# Mutating a minibinder against a Fusobacterium head decoration protein

The starting design is an 89-residue minibinder that lays its second and third helices against a head decoration protein from Fusobacterium.

Target sequence, possibly one domain of the protein: MNLVKNVATYDTKVLKISGPLGKNFTLKSGEKTIQAGQLLSYDKETGKLVKYAKDTKLAFTIALEDADATSGDVPVLVAVPGTVFNSAEVKGADLESDFNVVKELWENGIILEEVK

Starting binder sequence: SSELEREVEELIERVMRELDELGDRDDEEYQYVRENALWFRRKFRRLVRRYRRPGSSLSEEEYEHYLRFLRAIMRELLSMARRVRERSQ

Backbone model:
Amino acid sequence: MNLVKNVATYDTKVLKISGPLGKNFTLKSGEKTIQAGQLLSYDKETGKLVKYAKDTKLAFTIALEDADATSGDVPVLVAVPGTVFNSAEVKGADLESDFNVVKELWENGIILEEVK
Amino acid sequence: SSELEREVEELIERVMRELDELGDRDDEEYQYVRENALWFRRKFRRLVRRYRRPGSSLSEEEYEHYLRFLRAIMRELLSMARRVRERSQ
């Protein structure tokens, strides 16, 4: 990675635009590596988070940090009600073709916004 | 925020007008646009009432975030509605 090029062009990736700091949930063992921005669903039977899957799971929240649950459950900081998140940084869904994600996040108090 | 609020309201009206001019149809994209336009119009109306209620818990900053989000959604729905129209001509 070329830090000089990044500083010269300064690519500031804004993930959370506004809102509370977030809350730790448990990312379920076996979900492997996720990046900040990963769309997550709540697994009612275990109380743990799993990756969102269209048509089979509901969008619950968005990861605010990277995490790796390859070898076991791990804590992950996630968005909470009142969060405004950068729509360009959402991972795990095509927001243009899946407004259900947008609606589901809205019901959980999380809205998306484009950063200029 | 009353300017942004008016802008969102106007966008909703434009989307609804596009859908009315298209008429009821058995097009999946049309149904998708119509369902979402109605859903977000309902949320907009509730949001406005909540903000205007005396003792509202919504700050102006929070309200404007919601309005900008709705504006972006309505612009996308308008684009989709126009795409349906163009396909039908």

All structures and binding outcomes here are computed, and none is measured.

The binder's helix 2 follows the target helix bearing Phe99, Val102, Lys103, Trp106 and Glu107, presenting Tyr32, Asn36, Trp39, Phe40 and Lys43. Helix 3 meets the same target helix and extends over neighboring strands at the target's Val84 and Ile111 to Glu113. Each mutant is compared with the parent sequence, the best design up to that point.

## 1. Glu76→Ser

When Glu76→Ser is introduced into the parent sequence, predicted binding improves. Glu76, in helix 3, packs against the target's Phe99 but holds its negative charge close to the target's Glu96. The small, neutral serine only grazes these residues, so relief of charge repulsion probably outweighs the lost packing. Ser76 is carried forward.

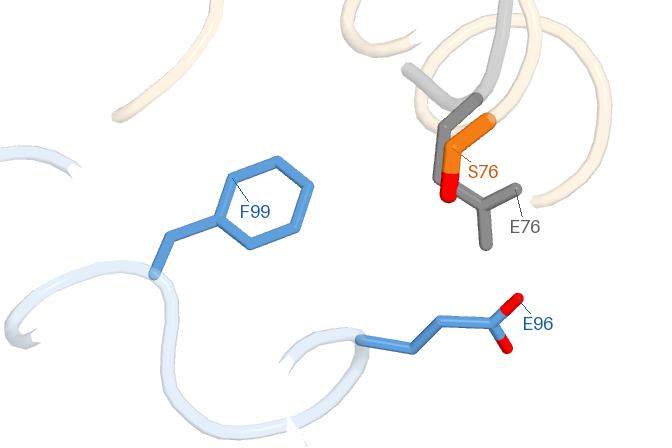
Glu76→Ser beside the target's Glu96 and Phe99, with the old side chain in gray, the new one in orange and target residues in blue. In every panel, a dashed line is a polar contact in that particular model; only those that persist from model to model count as bonds in the text.

## 2. Asn36→Ile and Tyr66→Val

The predicted effect of Asn36→Ile with Tyr66→Val on affinity is strongly detrimental. In the parent, Asn36 rests on the target's Phe99 and hydrogen-bonds to Lys103, while Tyr66 covers the target's Trp106 and Ile111. Isoleucine cannot make that bond, and valine has less reach than tyrosine. The mutant has no reliable placement on the target, and either change could be responsible. Neither is kept.

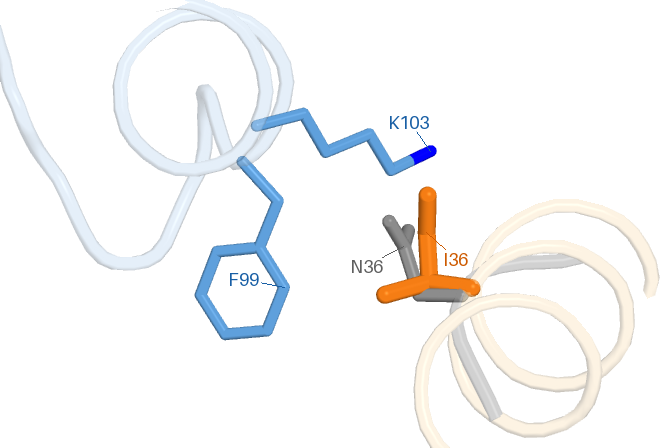
Asn36→Ile, overlaid on the parent's pose, with the target's Phe99 and Lys103.

## 3. Arg68→Ala

Owing to Arg68→Ala, the modelled complex weakens sharply. Arg68, in helix 3, lies against the target's Glu113 and forms a salt bridge with it. Alanine still touches Glu113 but offers no charge, which suggests that the ion pair is what matters. Arg68 stays.

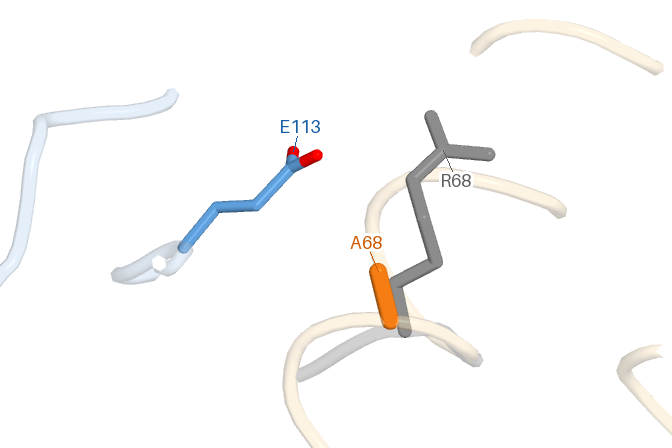
Arg68→Ala next to the target's Glu113.

## 4. Phe40→Met

If Phe40→Met is introduced into the binder, binding is expected to weaken greatly. Phe40 sits in helix 2 against the target's Phe99, Val102 and Lys103. Methionine is also hydrophobic, yet the mutant cannot be positioned with confidence. The site seems to need the broad, rigid ring, and the parent keeps it.

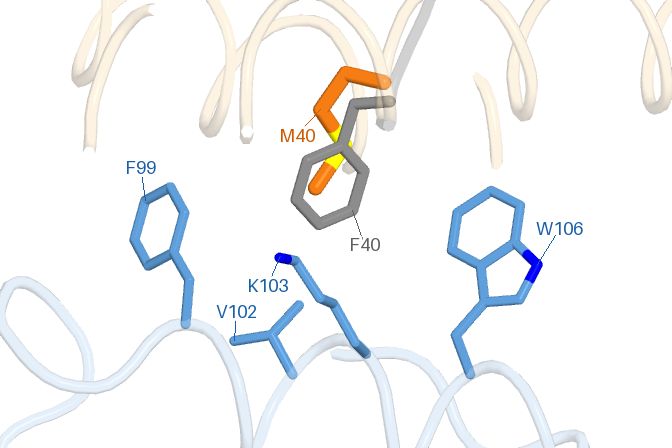
Phe40→Met, overlaid on the parent's pose, among the target's Phe99, Val102, Lys103 and Trp106.

## 5. Phe40→Leu and His65→Asn

The binder is changed by Phe40→Leu and His65→Asn, and a large impairment of binding is predicted. Leucine removes the ring from the target's Phe99, Val102 and Lys103. Asparagine replaces a helix 3 histidine that touches the target's Val84 and hydrogen-bonds to Glu113. No dependable pose emerges. Given mutant 4, losing Phe40 may be explanation enough, so little can be said about Asn65. Both are discarded.

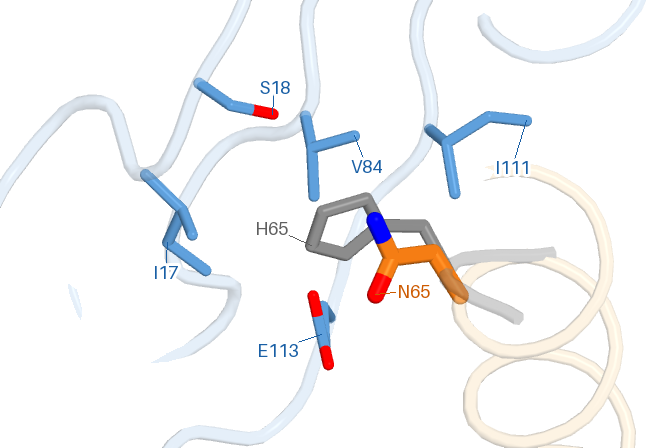
His65→Asn near the target's Val84, Ile111 and Glu113.

## 6. Phe69→Val and Leu70→Tyr

When Phe69→Val and Leu70→Tyr enter the parent sequence, predicted binding declines steeply. Phe69 spans the target's Val102, Trp106, Ile111 and Leu112, and Leu70 leans on Trp106. The mutant's placement is uncertain. Tyrosine might crowd Trp106, or valine, a poor helix former, might fit badly, but the pair does not separate these possibilities. The parent stands.

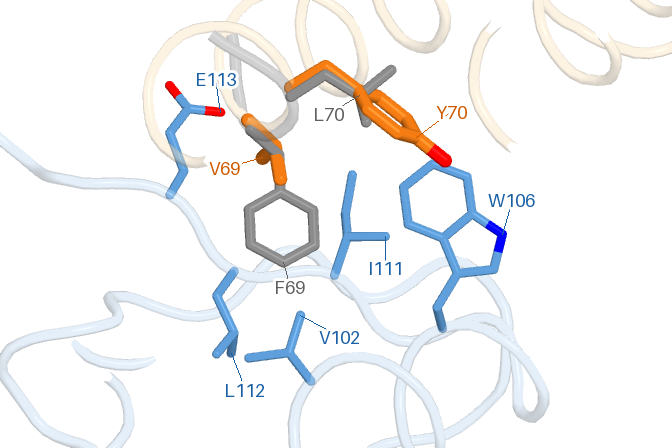
Phe69→Val and Leu70→Tyr, overlaid on the parent's pose, by the target's Val102, Trp106, Ile111 and Leu112.

## 7. Ser76→His

The expected effect of Ser76→His on affinity is detrimental. Where serine makes only glancing contact, histidine packs against the target's Glu96 and Phe99 and hydrogen-bonds to the Glu96 backbone. The binder's Glu35 also gains a salt bridge to the target's Lys103. These added contacts do not explain the decline, though a small side chain may simply fit better here. Ser76 stays.

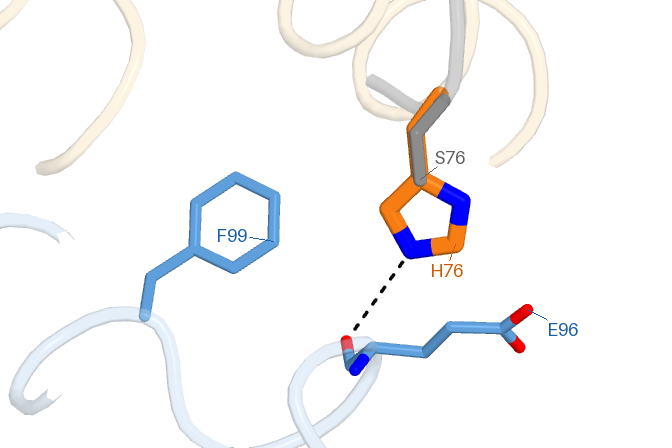
Ser76→His beside the target's Glu96 and Phe99.

## 8. Glu62→Met

Owing to Glu62→Met, the complex is predicted to strengthen. Glu62, in helix 3, has no lasting contact with the target, whereas methionine reaches the target's Val84 and Ile111. Covering these nonpolar strand residues with a flexible, nonpolar chain plausibly accounts for the gain. Elsewhere, the binder's Glu35 pairs with the target's Lys103, and Phe40 reaches Trp106. Met62 joins Ser76 in the parent sequence.

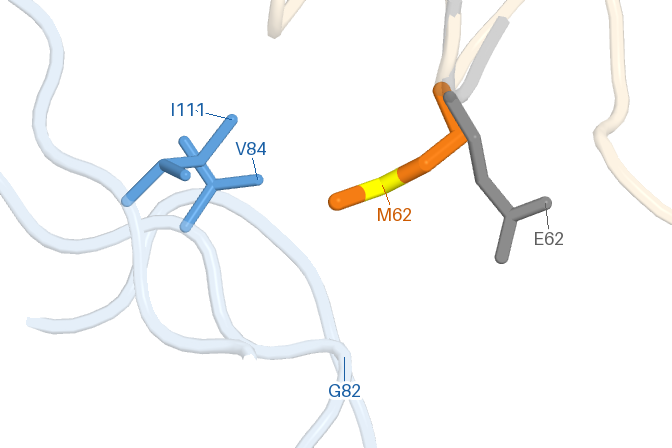
Glu62→Met with the target's Gly82, Val84 and Ile111.

## 9. Trp39→Asp and Leu70→Ser

If Trp39→Asp and Leu70→Ser are introduced, modelled binding becomes much weaker. Trp39 lies across the target's Lys103 and Trp106, and Leu70 meets Trp106 from the other binder helix. Both replacements are small and polar, and no convincing pose remains. Stripping nonpolar cover from Trp106 is a likely cause, although each mutation's share is unknown. Neither is kept.

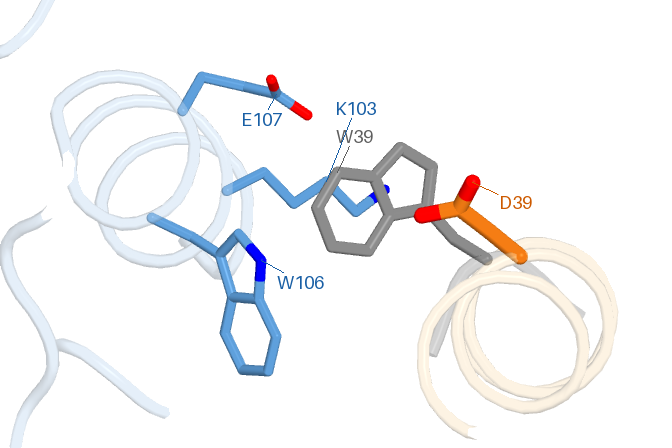
Trp39→Asp, overlaid on the parent's pose, with the target's Lys103, Trp106 and Glu107.

## 10. Asn36→Gly and Phe40→Gly

The binder is changed by Asn36→Gly and Phe40→Gly, and what follows is a large predicted loss of binding. Gly36 hardly meets the target's Phe99 and lacks the hydrogen bond to Lys103. Gly40 keeps no stable contact where the ring covers the target's Val102, Lys103 and Trp106. The binder's Ile73 picks up Val102, but Glu35 loses its salt bridge and Met62 leaves the target's Ile111. Glycines a turn apart may also loosen helix 2. The parent is unchanged.

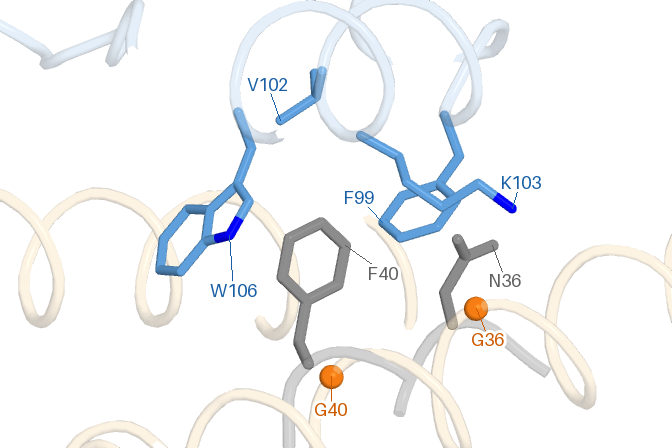
Asn36→Gly and Phe40→Gly facing the target's Phe99, Val102, Lys103 and Trp106.

## 11. Met62→Tyr and His65→Lys

When Met62→Tyr and His65→Lys are introduced, predicted binding falls a long way. In the parent, Met62 covers the target's Val84 and Ile111, while His65 touches Ser18 and Val84 and hydrogen-bonds to Glu113. Lysine could in principle pair with that glutamate, but the mutant finds no trustworthy pose. A bulky tyrosine or the missing histidine ring could each spoil the fit around Val84. Both mutations are dropped.

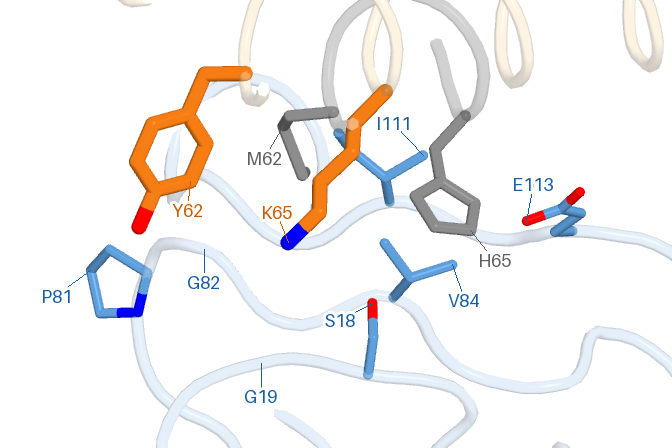
Met62→Tyr and His65→Lys near the target's Ser18, Val84, Ile111 and Glu113.

## 12. Tyr32→Glu

For Tyr32→Glu, essentially no effect on affinity is expected. Tyr32, in helix 2, hydrogen-bonds to the target backbone at Glu96, Asp98 and Phe99 and packs against Ser97 and Phe99. Glutamate merely brushes the latter pair. The binder's Met80 shifts from the target's Glu96 to Phe99, while Phe40 loses Trp106 and Ile73 loses Phe99. The contacts do not explain why this costs so little. With no gain, Tyr32 stays.

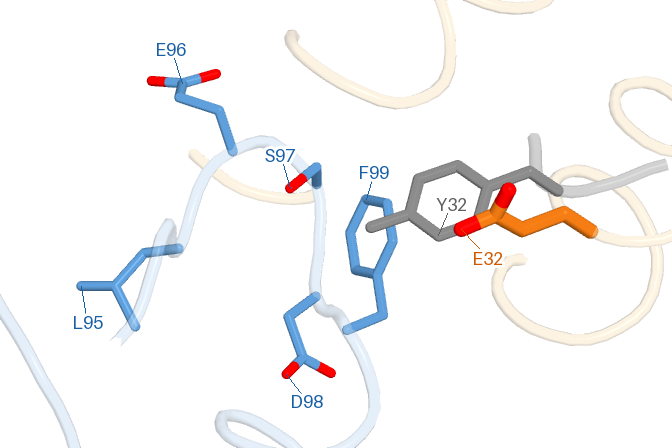
Tyr32→Glu beside the target's Glu96, Ser97, Asp98 and Phe99.

## 13. Phe69→Ser and Ala72→Met

Owing to Phe69→Ser and Ala72→Met together, the modelled complex strengthens. Ser69 gives up the ring's contacts with the target's Val102, Trp106, Ile111 and Leu112 and instead hydrogen-bonds to the Leu112 backbone. A turn along helix 3, Ala72 scarcely reaches the target's Glu114, whereas Met72 lies across Ser87, Leu112, Glu113 and Glu114.

The binder's Ile73 gains the target's Val102 and Ser76 settles against Phe99, although the Glu35 salt bridge and the contact of Phe40 with Trp106 disappear. Moving bulk along the helix may seat it better on the target strand, but neither mutation can be credited alone. Both enter the parent sequence.

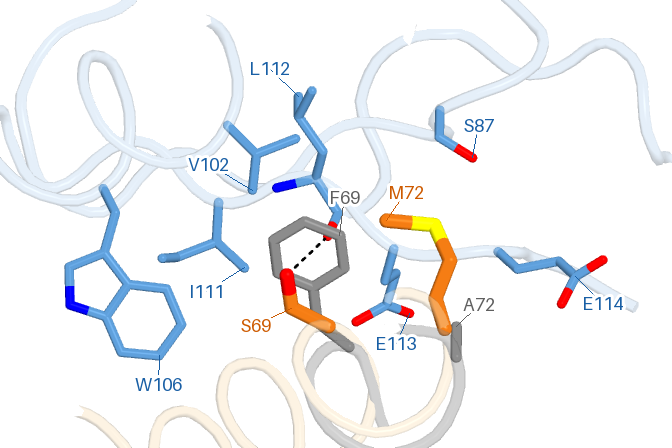
Phe69→Ser and Ala72→Met with the target's Ser87, Val102, Trp106 and Ile111 to Glu114.

## 14. Tyr32→Phe and Trp39→Phe

If Tyr32→Phe and Trp39→Phe are introduced, binding is predicted to weaken. Phe32 touches the target's Phe99 and Asn100 but has no hydroxyl to bond with the backbone. Phe39 keeps the target's Lys103 and Glu107 but loses Trp106. The binder's Phe40 and Ile73 now reach Trp106, while Phe40 leaves Val102 and Asn36 loses its bond to Lys103. The smaller side chains appear to let the interface shift unfavorably. Neither is kept.

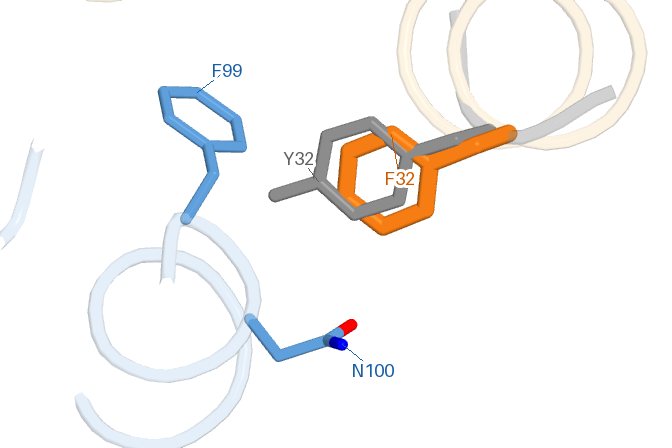
Tyr32→Phe, with the parent overlaid on the mutant's pose, beside the target's Phe99 and Asn100.

## 15. Tyr32→Phe

The binder is changed by Tyr32→Phe alone, and predicted binding is greatly impaired. The ring still meets the target's Phe99, but the backbone hydrogen bonds and the Ser97 contact vanish. The binder's Ser76 also loses a hydrogen bond to the target's Glu96, and Phe40 moves from Val102 toward Phe99 and Trp106.

Lost backbone bonds cannot be the whole story, since glutamate is tolerated without them in an earlier parent. This site may instead disfavor a wholly nonpolar group beside polar backbone. The contacts do not clarify why the drop is milder with Phe39 present. Tyr32 stays.

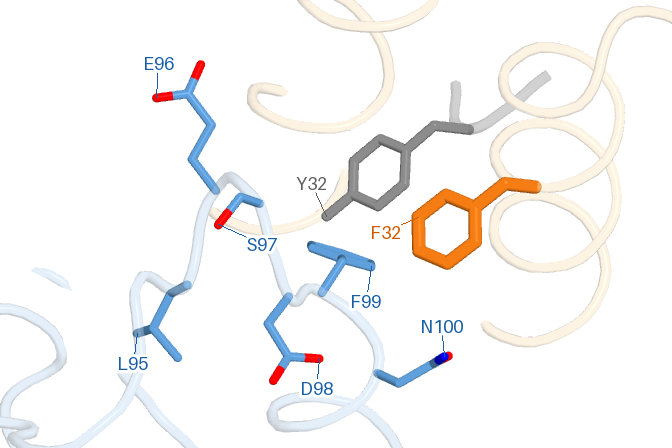
Tyr32→Phe next to the target's Glu96, Ser97, Asp98 and Phe99.

## 16. Phe40→Glu and Lys43→Met

When Phe40→Glu and Lys43→Met are introduced, modelled binding declines heavily. Glu40 loses the target's Val102 and only skims Lys103. Met43 preserves lysine's contact with the target's Trp106 but cannot form its salt bridge to Glu107, and the binder's Trp39 slips off Trp106. Every replacement of Phe40 has fared badly, so the cost of Met43 itself is unclear. Both are discarded.

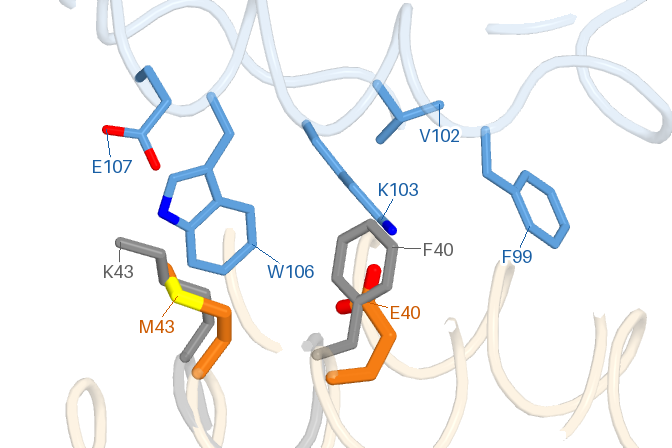
Phe40→Glu and Lys43→Met facing the target's Val102, Lys103, Trp106 and Glu107.

## 17. Asn36→Gln

The predicted effect of Asn36→Gln on affinity is detrimental. Glutamine retains both the packing against the target's Phe99 and the hydrogen bond to Lys103. The losses are in helix 3, where Met62 leaves the target's Gly82, Ser76 leaves Phe99 and Met80 leaves Glu96. The extra methylene may nudge the binder out of position. Asn36 stays.

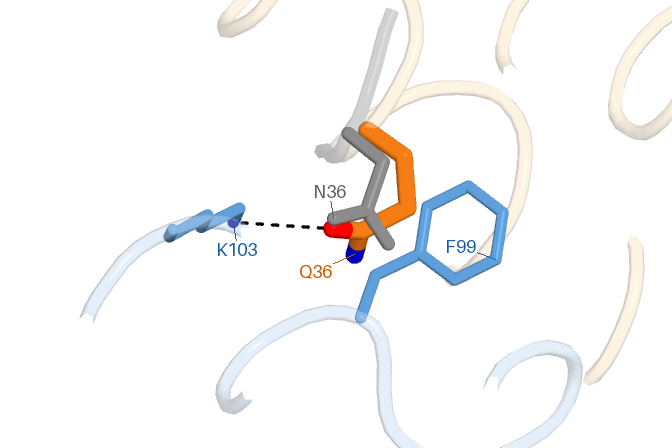
Asn36→Gln with the target's Phe99 and Lys103.

## The resulting design

The best design overall is mutant 13, carrying Glu62→Met, Phe69→Ser, Ala72→Met and Glu76→Ser. It is predicted to bind far better than the starting design, with a confidently modelled interface.

Final binder sequence: SSELEREVEELIERVMRELDELGDRDDEEYQYVRENALWFRRKFRRLVRRYRRPGSSLSEEMYEHYLRSLRMIMRSLLSMARRVRERSQ

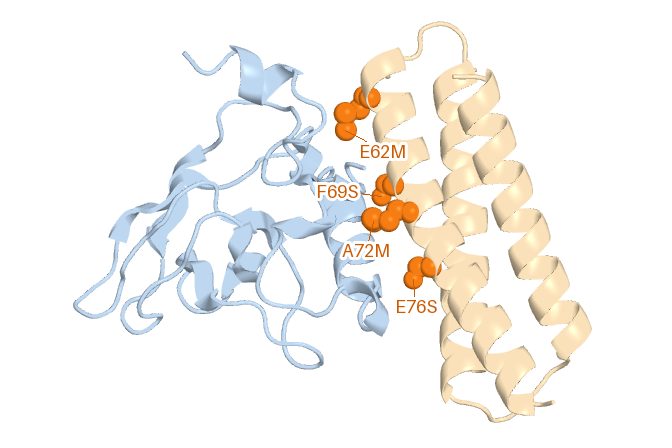
The final complex, with the target in pale blue, the binder in pale orange and the mutated side chains as orange spheres.

## What this target wants

Against the target helix, the predictions favor an aromatic ring at binder position 40, over Val102 and Lys103, and a short amide at 36. Tyrosine suits position 32, beside the target backbone, though glutamate is tolerated in an earlier parent. The binder's Trp39, Lys43, Tyr66 and Leu70 surround the target's Trp106, with Lys43 also pairing with Glu107. These positions are mutated only in pairs, so their individual importance is less certain.

Along the target strands, the predictions favor methionine at binder position 62, over Val84 and Ile111, and a positive Arg68 opposite Glu113, which His65 also engages. Ser69 and Met72 are favored as a pair, supplying a backbone hydrogen bond and nonpolar cover around the target's Leu112. Binder position 76 does best with a small, neutral side chain.

The predictions disfavor a negative charge at 76 beside the target's Glu96, removal of the Arg68 salt bridge, and even conservative-looking swaps in helix 2 such as Tyr32→Phe, Asn36→Gln and Phe40→Met.